Substitutions in an antibody Fv against a PIN domain protein

A bulky tryptophan on a helix near the amino terminus marks this site on a PIN domain-containing protein from a Flavobacteriales bacterium. All structures here are computed, and every effect comes from a model's assessment of the interface rather than from measurement.

Target: MKLLLDTHVLLWFQAGDQALPKAAEQAIRSEANEAFVSMVSFWEIGLKHSIGKLPLRKPLDVFLSTITEAAFQILPLDIPHIVASSALPLHHRDPFDRMLIGQAKHEGMHLITVDAQFRAYDVPLIGL

Starting Fv: VH: QVQLVESGPGLVQPSQSLSITCTVSGFSHTYYADHWVRQSPGKGLEWLGVIFWNDSKRYNAAFISRLSITKDNSKSQVFFKMNSLQPNDTAVYYCDRQDVINDESTYWGQGTLVTVSA VL: DVLMTQSPLSLPVSLGDQASISCRSSQTFPEILAWLALEWYLQKPGQSPKLLIYKLSNRAYGVPDRFSGSGSGTDFTLKISRVEAEDLGVYYCFQSLKFPLTFGGGTKLEIK

Predicted starting complex, target first:
């Protein structure tokens, strides 16, 4: 399966956080699956850092490089992702979440998340 | 379920220090921020400061000279200390834990009333 | 510091009325950032504040769709399409973009 991690799951997986559900962790670690991280998640991290909501002990570029050096594939943002996101029903208005959902739908990916808000969308979910 | 409980002295004499302990249970996330907020009839809700999971801290400039926030992760506790209390520091004091990624995930204690004698 | 000014301070209503609560910031938030930082809380008597709206217009889990948040620049609004008894209490806006973080002064929603 092709898996797309939401930002929360990415950070938990990188930290070895036990809050990450075992099913989600096992799916990410499985050699049968391809785990993707979106450039949208990097943007969300950078924005939260810039407004003081995510303080880092390292420079932002160093922190993000640690993620890019992991075994994840990086999913760039492309015009079809934007089109898919703009066509989503307005269940909520988080543009980062909506972009991840649009990307997952367009690329045929399972979205790894623990956020129940994602259940409102027609996209396969792991972690709930 | 996530639960936050403030434990404080109730009554404080003028010019003395206030110490409040916030005990957290049922929370296992790595990326969090623990905020301190007080509520008084004259000033409403006032944000006092925050300590993050990595010990980064920010204090409200109005309180920075007399405020210290620390924590003990082994006990799941956050400590609030404020010096030189005066009667206008009488308020209900809250701790509030927020997940720094999921803004929807915020958890408040029930608050503890601190009265500074007139 | 960013001062958050709410109006009205008291909003008497009949059950079933539409209610509108205003919050104005003393500084303009860039539009791209304001949606991240503006929250609304409801405090019922004897309780702690509870998150109602986050990121300007997103309802917290379990919050009914009769609640909606909007705004831009310095002007933000919480609307309740049909007030129910469980909606009574004090509403606070909150900005988390600039330190120190600041609350509005509160709006008490109460029965006429």
């Amino acid at each position: 399966m092709k898996l797309l991690l939401d930002t929360h799951v990415l950070l938990w997986f990188q930290a070895g956080d036990q809050a990450l559900p075992k099913a989600a962790e096992q799916a990410i670690r499985s050699e049968a699956n391809e785990a993707f991280v979106s450039m949208v998640s990097f943007w969300e991290i950078g924005l939260k850092h810039s407004i003081g909501k995510l303080p880092l002990r390292k420079p932002l570029d160093v922190f993000l490089s640690t993620i890019t050096e992991a075994a994840f594939q990086i999913l760039p943002l492309d015009i079809p992702h934007i089109v898919a996101s703009s066509a989503l029903p307005l269940h909520h208005r988080d543009p980062f979440d909506r972009m991840l959902i649009g990307q997952a739908k367009h690329e045929g990916m399972h979205l790894i998340t623990v956020d129940a808000q994602f259940r409102a969308y027609d996209v396969p979910l792991i972690g709930l | 379920q996530v639960q936050l409980v403030e434990s404080g002295p109730g009554l404080v004499q003028p010019s003395q220090s206030l110490s409040i302990t916030c005990t957290v249970s049922g929370f296992s996330h790595t990326y969090y921020a623990d905020h301190w907020v007080r509520q008084s009839p004259g000033k409403g809700l006032e944000w006092l400061g925050v300590i993050f999971w990595n010990d980064s801290k920010r204090y409200n400039a109005a309180f920075i000279s007399r405020l210290s926030i620390t924590k003990d992760n082994s006990k799941s506790q956050v400590f609030f200390k404020m010096n030189s209390l005066q009667p206008n520091d009488t308020a209900v004091y809250y701790c509030d834990r927020q997940d720094v990624i999921n803004d929807e995930s915020t958890y408040w204690g029930q608050g503890t009333l601190v009265t500074v004698s007139a | 510091d960013v001062l958050m000014t709410q109006s009205p301070l008291s909003l008497p209503v009949s059950l079933g009325d539409q209610a509108s609560i205003s919050c104005r910031s003393s500084q303009t938030f860039p539009e791209i950032l304001a949606w991240l930082a503006l929250e609304w809380y409801l405090q019922k008597p004897g309780q702690s504040p509870k998150l109602l709206i986050y990121k300007l217009s997103n309802r917290a889990y379990g919050v009914p769709d009769r609640f909606s948040g909007s705004g831009s620049g310095t002007d933000f609004t919480l609307k309740i399409s049909r007030v129910e008894a469980e909606d009574l209490g004090v509403y606070y806006c909150f900005q988390s973009l600039k330190f120190p973080l600041t609350f509005g002064g509160g709006t008490k929603l109460e029965i006429k």

Binder residues carry H: (heavy) or L: (light) and are numbered sequentially along each chain; target residues have no prefix. Each design is built on and compared with the reference, the best so far, which is initially the starting Fv.

1. What does H:N54K/H:S56G/L:L33K do to binding? Result: Predicted affinity is far lower. In the reference, CDR-H2 holds a target loop: H:N54 hydrogen-bonds to the backbone of P55 and to R57, while H:S56 rests on P55. L:L33, in CDR-L1, grazes L47. The model cannot place the variant reliably, so its contacts are unknown, though a lysine near R57 could bring repulsion.

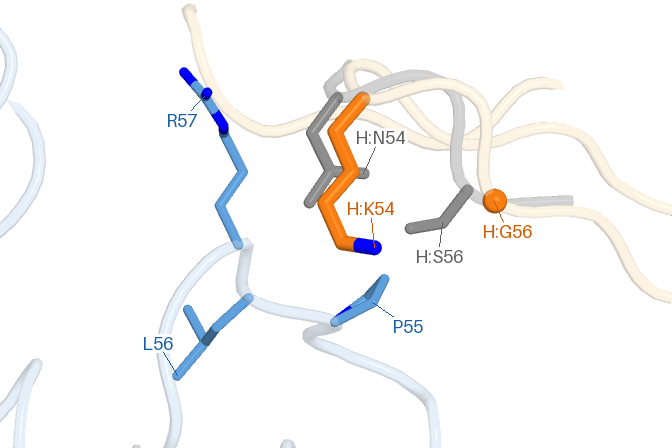
H:N54K/H:S56G beside P55, L56 and R57, with old side chains gray, new ones orange and target residues blue. In every panel, a dashed line is a polar contact in that particular model; only those that persist from model to model count as bonds in the text.

2. How does H:H29N/L:Y61R/L:S96D fare? Result: Predicted affinity is essentially unchanged. In CDR-H1, H:N29 keeps the histidine's contact with W12 but loses A19. In CDR-L3, L:D96 forms a salt bridge with K53, where serine made a hydrogen bond. Position L:61 has no stable contact either way. The gain and loss may cancel, and the starting Fv remains the reference.

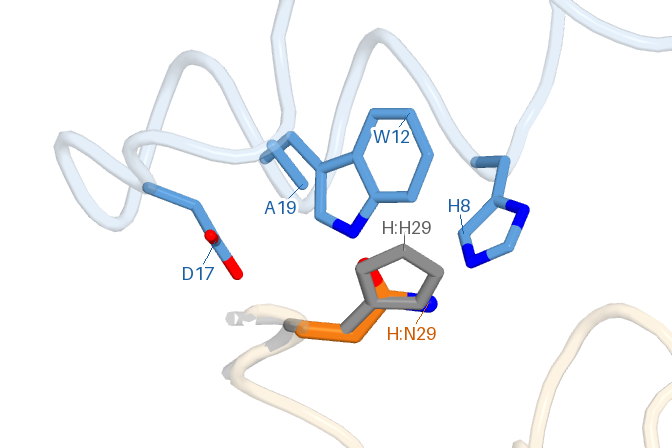
H:H29N with H8, W12, D17 and A19.

3. What follows from H:S28Y/H:Y31I/H:F52V? Result: Predicted affinity falls sharply, and no reliable complex emerges. H:S28 only brushes D17 and A19 in the reference, but H:Y31 lies against L11 and A15, and H:F52 against P55. Aromatic rings pair well with proline, so a short valine may leave P55 poorly covered.

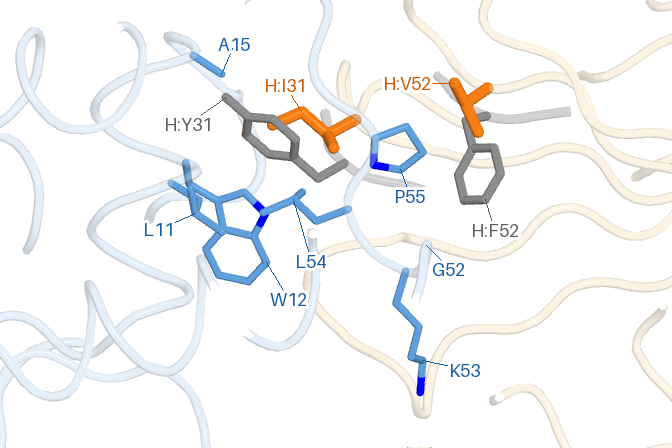
H:Y31I/H:F52V near L11, A15 and P55.

4. What is the effect of L:W35F/L:S96P? Result: The pair is predicted to boost binding and becomes the reference. In CDR-L1, tryptophan met P95 and F96; phenylalanine also reaches R93 and D94, suggesting that the smaller ring sits better along this loop. L:P96 gives up serine's hydrogen bond to K53. Nearby, L:L33 picks up I51 as L:L97 loses its packing there.

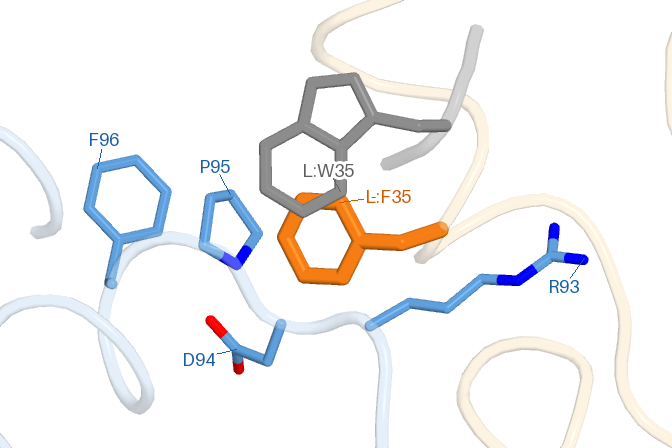
L:W35F against R93, D94, P95 and F96.

5. How does H:D103E/L:L33M/L:F35L/L:F99L compare? Result: Predicted affinity is lower. In CDR-H3, H:E103 keeps the salt bridge to K48 and adds K53. However, L:L35 retains only R93, L:M33 holds I51 but not L47, and L:L99 loses phenylalanine's contact with G52. The lost packing probably outweighs the extra charge pairing.

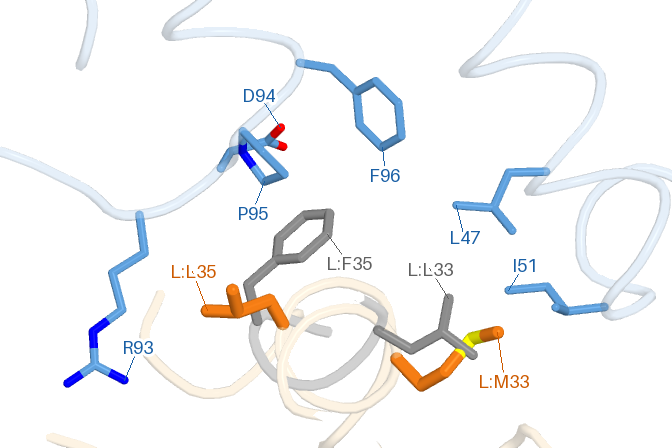
L:F35L/L:L33M with L47, I51 and the loop from R93 to F96.

6. What happens with H:F52Y/H:D103E/L:L36V/L:L56M? Result: Predicted affinity drops steeply, and the binder's placement is uncertain. Before substitution, H:F52 covers P55, H:D103 pairs with K48, L:L36 skims I51 and L:L56, in CDR-L2, touches R93. Each change is chemically mild, and the contacts do not explain so large a fall.

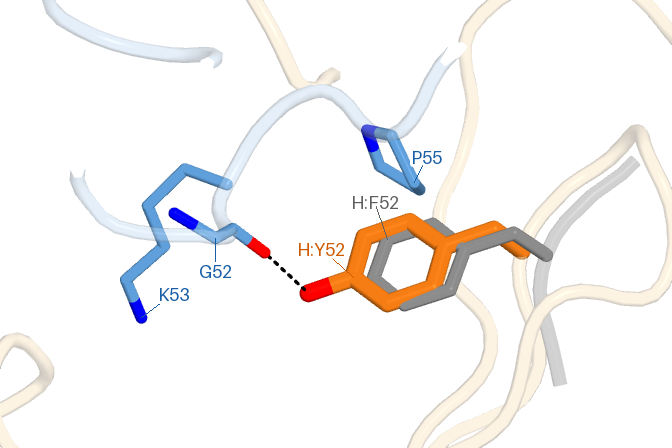
H:F52Y beside G52, K53 and P55.

7. What does H:D99K/H:D103T/L:F99L change? Result: These substitutions are predicted to diminish binding. Neutral H:T103 cannot keep the salt bridge to K48, and L:L99 again loses G52, perhaps because a flat ring lies better against glycine. H:K99 finds no lasting partner, where aspartate grazed W12. New packing on W12 by H:Y31 and H:N102 apparently does not compensate.

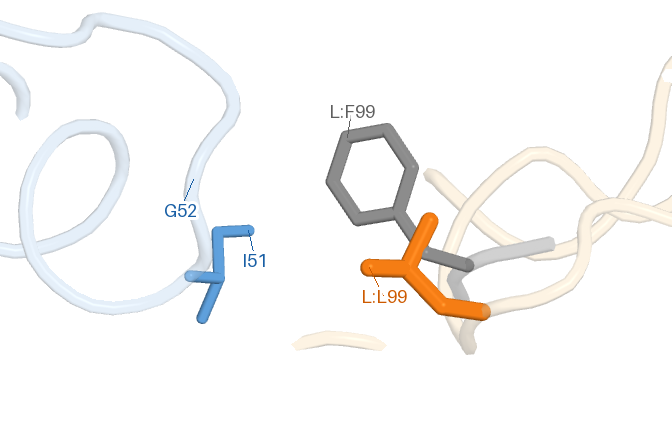
L:F99L near I51 and G52.

8. Where does H:S28G/H:Y31G/H:N54F/L:L56F lead? Result: Predicted affinity falls. Glycine at H:31 abandons L11 and A15, and glycine at H:28 loosens a contact with Q18. H:F54 spreads over P55, L56 and R57 but loses asparagine's hydrogen bonds, while L:F56 still meets R93. Both uncovering the helix and losing those bonds are plausible costs.

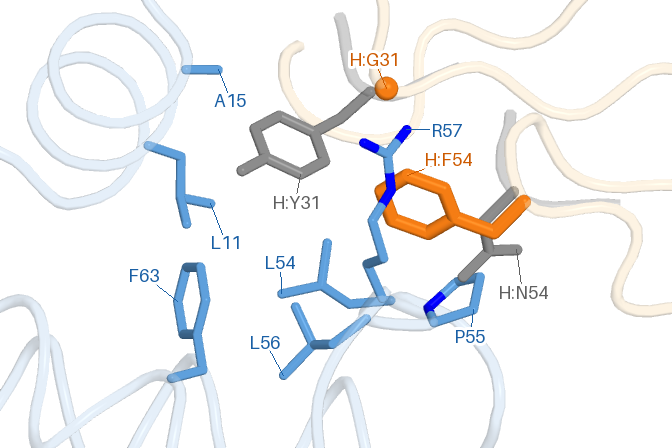
H:N54F/H:Y31G with L11, A15, P55, L56 and R57.

9. How does binding respond to H:I101L/L:L33A/L:F35Y/L:Y54S? Result: Predicted affinity is lower. H:L101 adds T7 and K48 to isoleucine's contacts with H8 and L11, but the H:D103 salt bridge disappears. L:Y35 keeps only P95, perhaps because its hydroxyl fits poorly. L:A33 loses L47 and scarcely reaches I51, and framework L:S54 drops faint contacts with D115 and Q117.

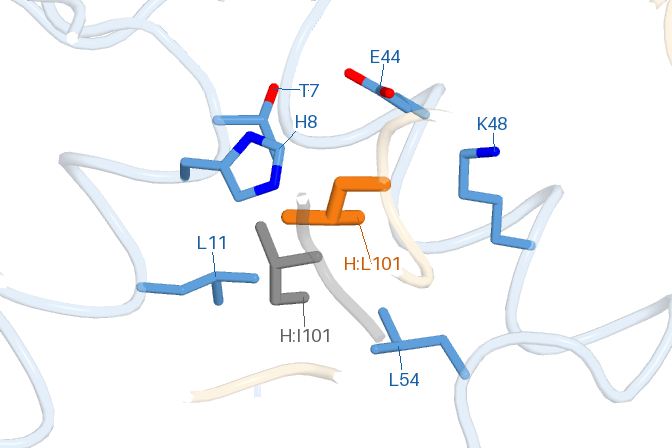
H:I101L among T7, H8, L11 and K48.

10. What comes of H:F52L/H:S56Y/L:L33V/L:L97E? Result: Predicted affinity is much lower, with no dependable binding pose. The substitutions alter H:F52 and H:S56, both on P55, shorten the leucine on L47 and I51, and put a charge at L:97, near nonpolar I51. Valine, tyrosine and leucine at H:52 have now each accompanied a large fall, which implicates that position without isolating it.

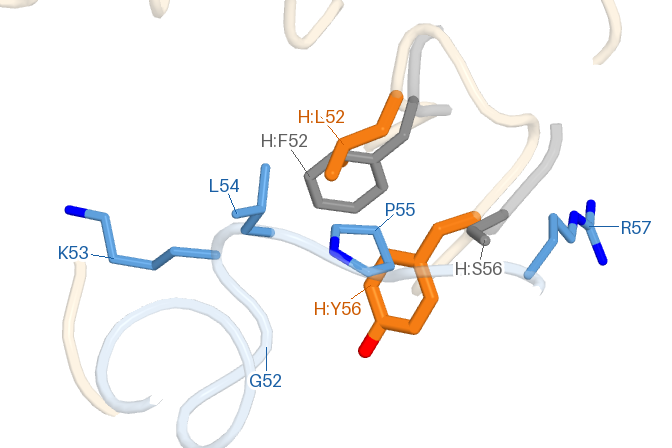
H:S56Y/H:F52L overlaid on the reference pose, near L54, P55 and R57.

11. What is the outcome of H:S28A/H:D99Y/H:D103T/L:Y54F? Result: The set is predicted to diminish binding. H:Y99 gains packing and a hydrogen bond with W12, but H:A28 slips off Q18 and L:F54 loses tyrosine's light touch on D115 and Q117. As in design 7, H:T103 forfeits the salt bridge and H:V100 loses a backbone hydrogen bond to K48, a possible shared cause.

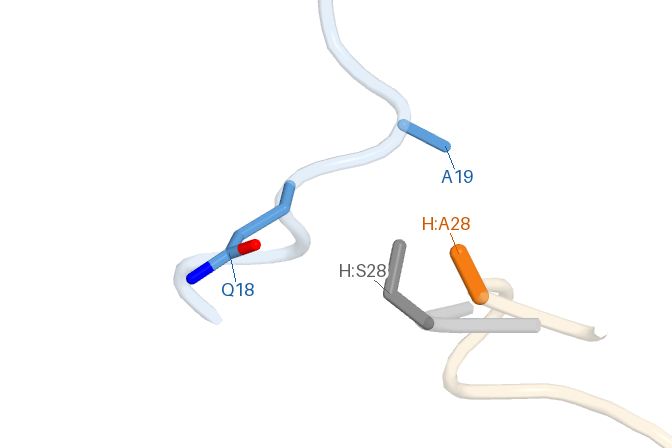
H:S28A beside Q18 and A19.

12. How does H:S28L/L:L33N/L:L36R/L:R59Y perform? Result: Predicted affinity falls a long way, and the model settles on no clear complex. In the reference, H:S28 meets Q18 and L:R59 brushes Q117. The two CDR-L1 leucines face the helix bearing L47 and I51. Polar replacements probably suit that surface poorly, and arginine might also be repelled by K48 or K53.

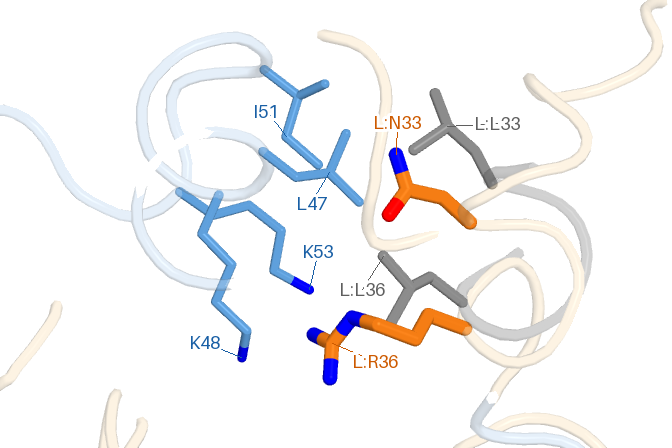
L:L36R/L:L33N overlaid on the reference pose, with L47, K48, I51 and K53.

13. What does H:W53Y/H:S56E/H:K57T/H:I101V bring? Result: Predicted affinity rises, making this the reference. Tryptophan lay on L54 and P55; H:Y53 lies on P55 and R57 and hydrogen-bonds to both, while H:N54 shifts its bonding to the backbone of L56. H:V101 keeps H8 and L11, adds W12 and makes a backbone hydrogen bond to H8. H:E56 only skims the loop, and position H:57 stays out of contact. The smaller residues at H:53 and H:101 may let both loops seat more closely.

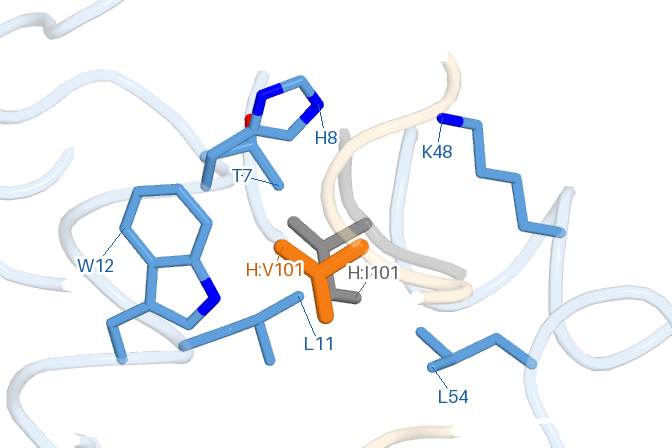
H:I101V with H8, L11, W12 and L54.

14. What effect has H:Y31L/H:D99S/H:T106N? Result: Predicted affinity is higher, and these substitutions are carried forward. H:L31 preserves tyrosine's packing on L11 and A15 and adds a backbone hydrogen bond to D17, while H:V100 takes over the contact with L54. Neither H:S99 nor H:N106 holds a target contact. Leucine may fit this helix well, although the other two could help indirectly.

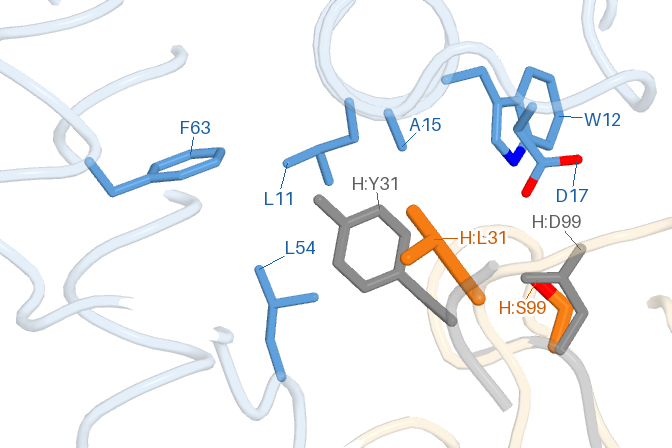
H:Y31L/H:D99S near L11, W12, A15 and D17.

15. How does L:I32M/L:L33R/L:N58S affect binding? Result: Predicted affinity falls. L:I32 sat against W43, L47, P95 and F96, and L:L33 against I51; neither replacement keeps a stable contact. L:S58 trades packing on Q117 for a hydrogen bond, which seems a poor return for so much nonpolar surface.

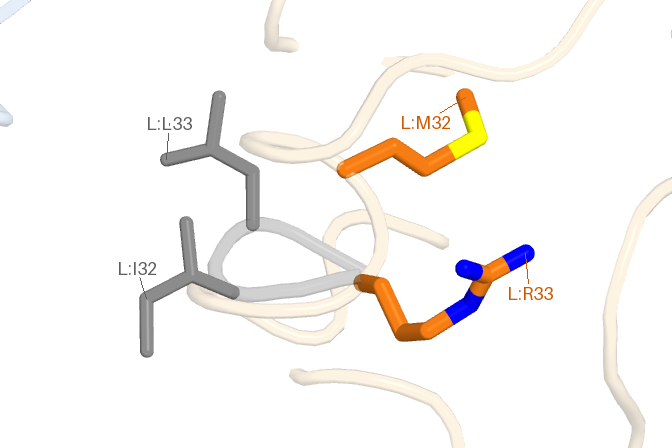
L:I32M/L:L33R, with the old binder overlaid on the new pose and no target residue close enough to draw.

16. What does L:P96S/L:L101H do? Result: Predicted affinity holds about level, so the reference stays. Serine hydrogen-bonds to K53, as proline's backbone now does in the reference, and position L:101 remains out of contact. CDR-H3 gains backbone bonds to K48 while L:I32 loses W43 and L47. That serine can return at little cost hints that L:W35F supplied the gain in design 4.

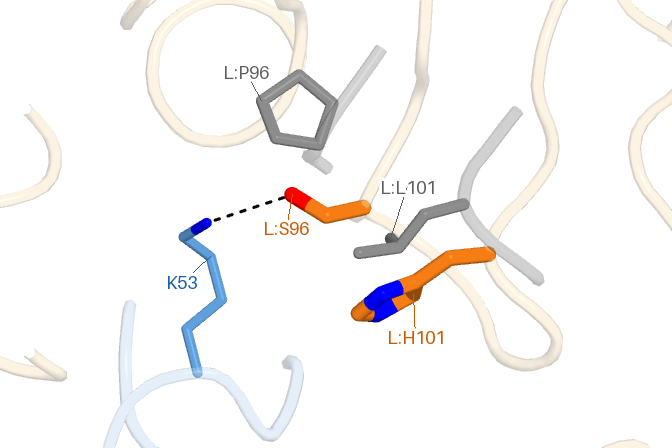
L:P96S/L:L101H with K53.

The best overall is design 14, with a confidently modelled interface and far higher predicted affinity than the start. It combines H:Y31L/H:W53Y/H:S56E/H:K57T/H:D99S/H:I101V/H:T106N with L:W35F/L:S96P.

Final Fv: VH: QVQLVESGPGLVQPSQSLSITCTVSGFSHTLYADHWVRQSPGKGLEWLGVIFYNDETRYNAAFISRLSITKDNSKSQVFFKMNSLQPNDTAVYYCDRQSVVNDESNYWGQGTLVTVSA VL: DVLMTQSPLSLPVSLGDQASISCRSSQTFPEILAFLALEWYLQKPGQSPKLLIYKLSNRAYGVPDRFSGSGSGTDFTLKISRVEAEDLGVYYCFQPLKFPLTFGGGTKLEIK

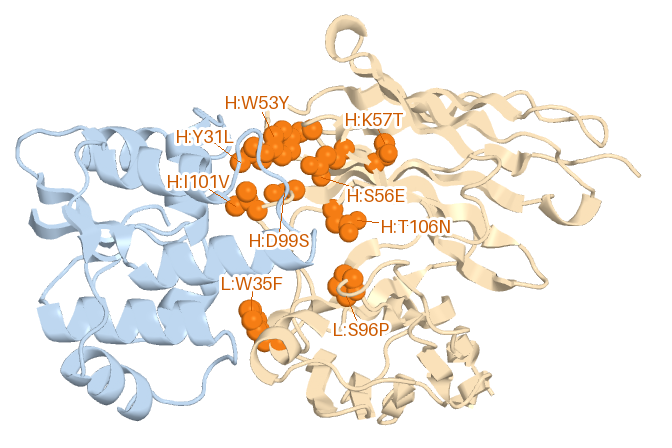
The final complex, with the target pale blue, the binder pale orange and side chains that differ from the start as orange spheres.

Because substitutions came in groups, lessons about single positions are inferences. The predictions favor nonpolar side chains of moderate size on the helix bearing H8, L11, W12 and A15, namely H:L31 and H:V101. Around P55 they favor the rings of H:F52 and H:Y53, with H:N54 bonding to the loop backbone. In the light chain they favor L:F35 along R93 to F96, aliphatic L:I32 and L:L33 over W43, L47 and I51, and L:F99 on G52, with L:K55 pairing with D94.

Replacements of H:F52, H:D103, L:L33 or L:L36 appear only in designs with lower predicted affinity and are best avoided, although H:D103 no longer shows its salt bridge in the final complex. The same caution applies to leucine or tyrosine at L:35, and to giving up nonpolar packing for an extra salt bridge or hydrogen bond.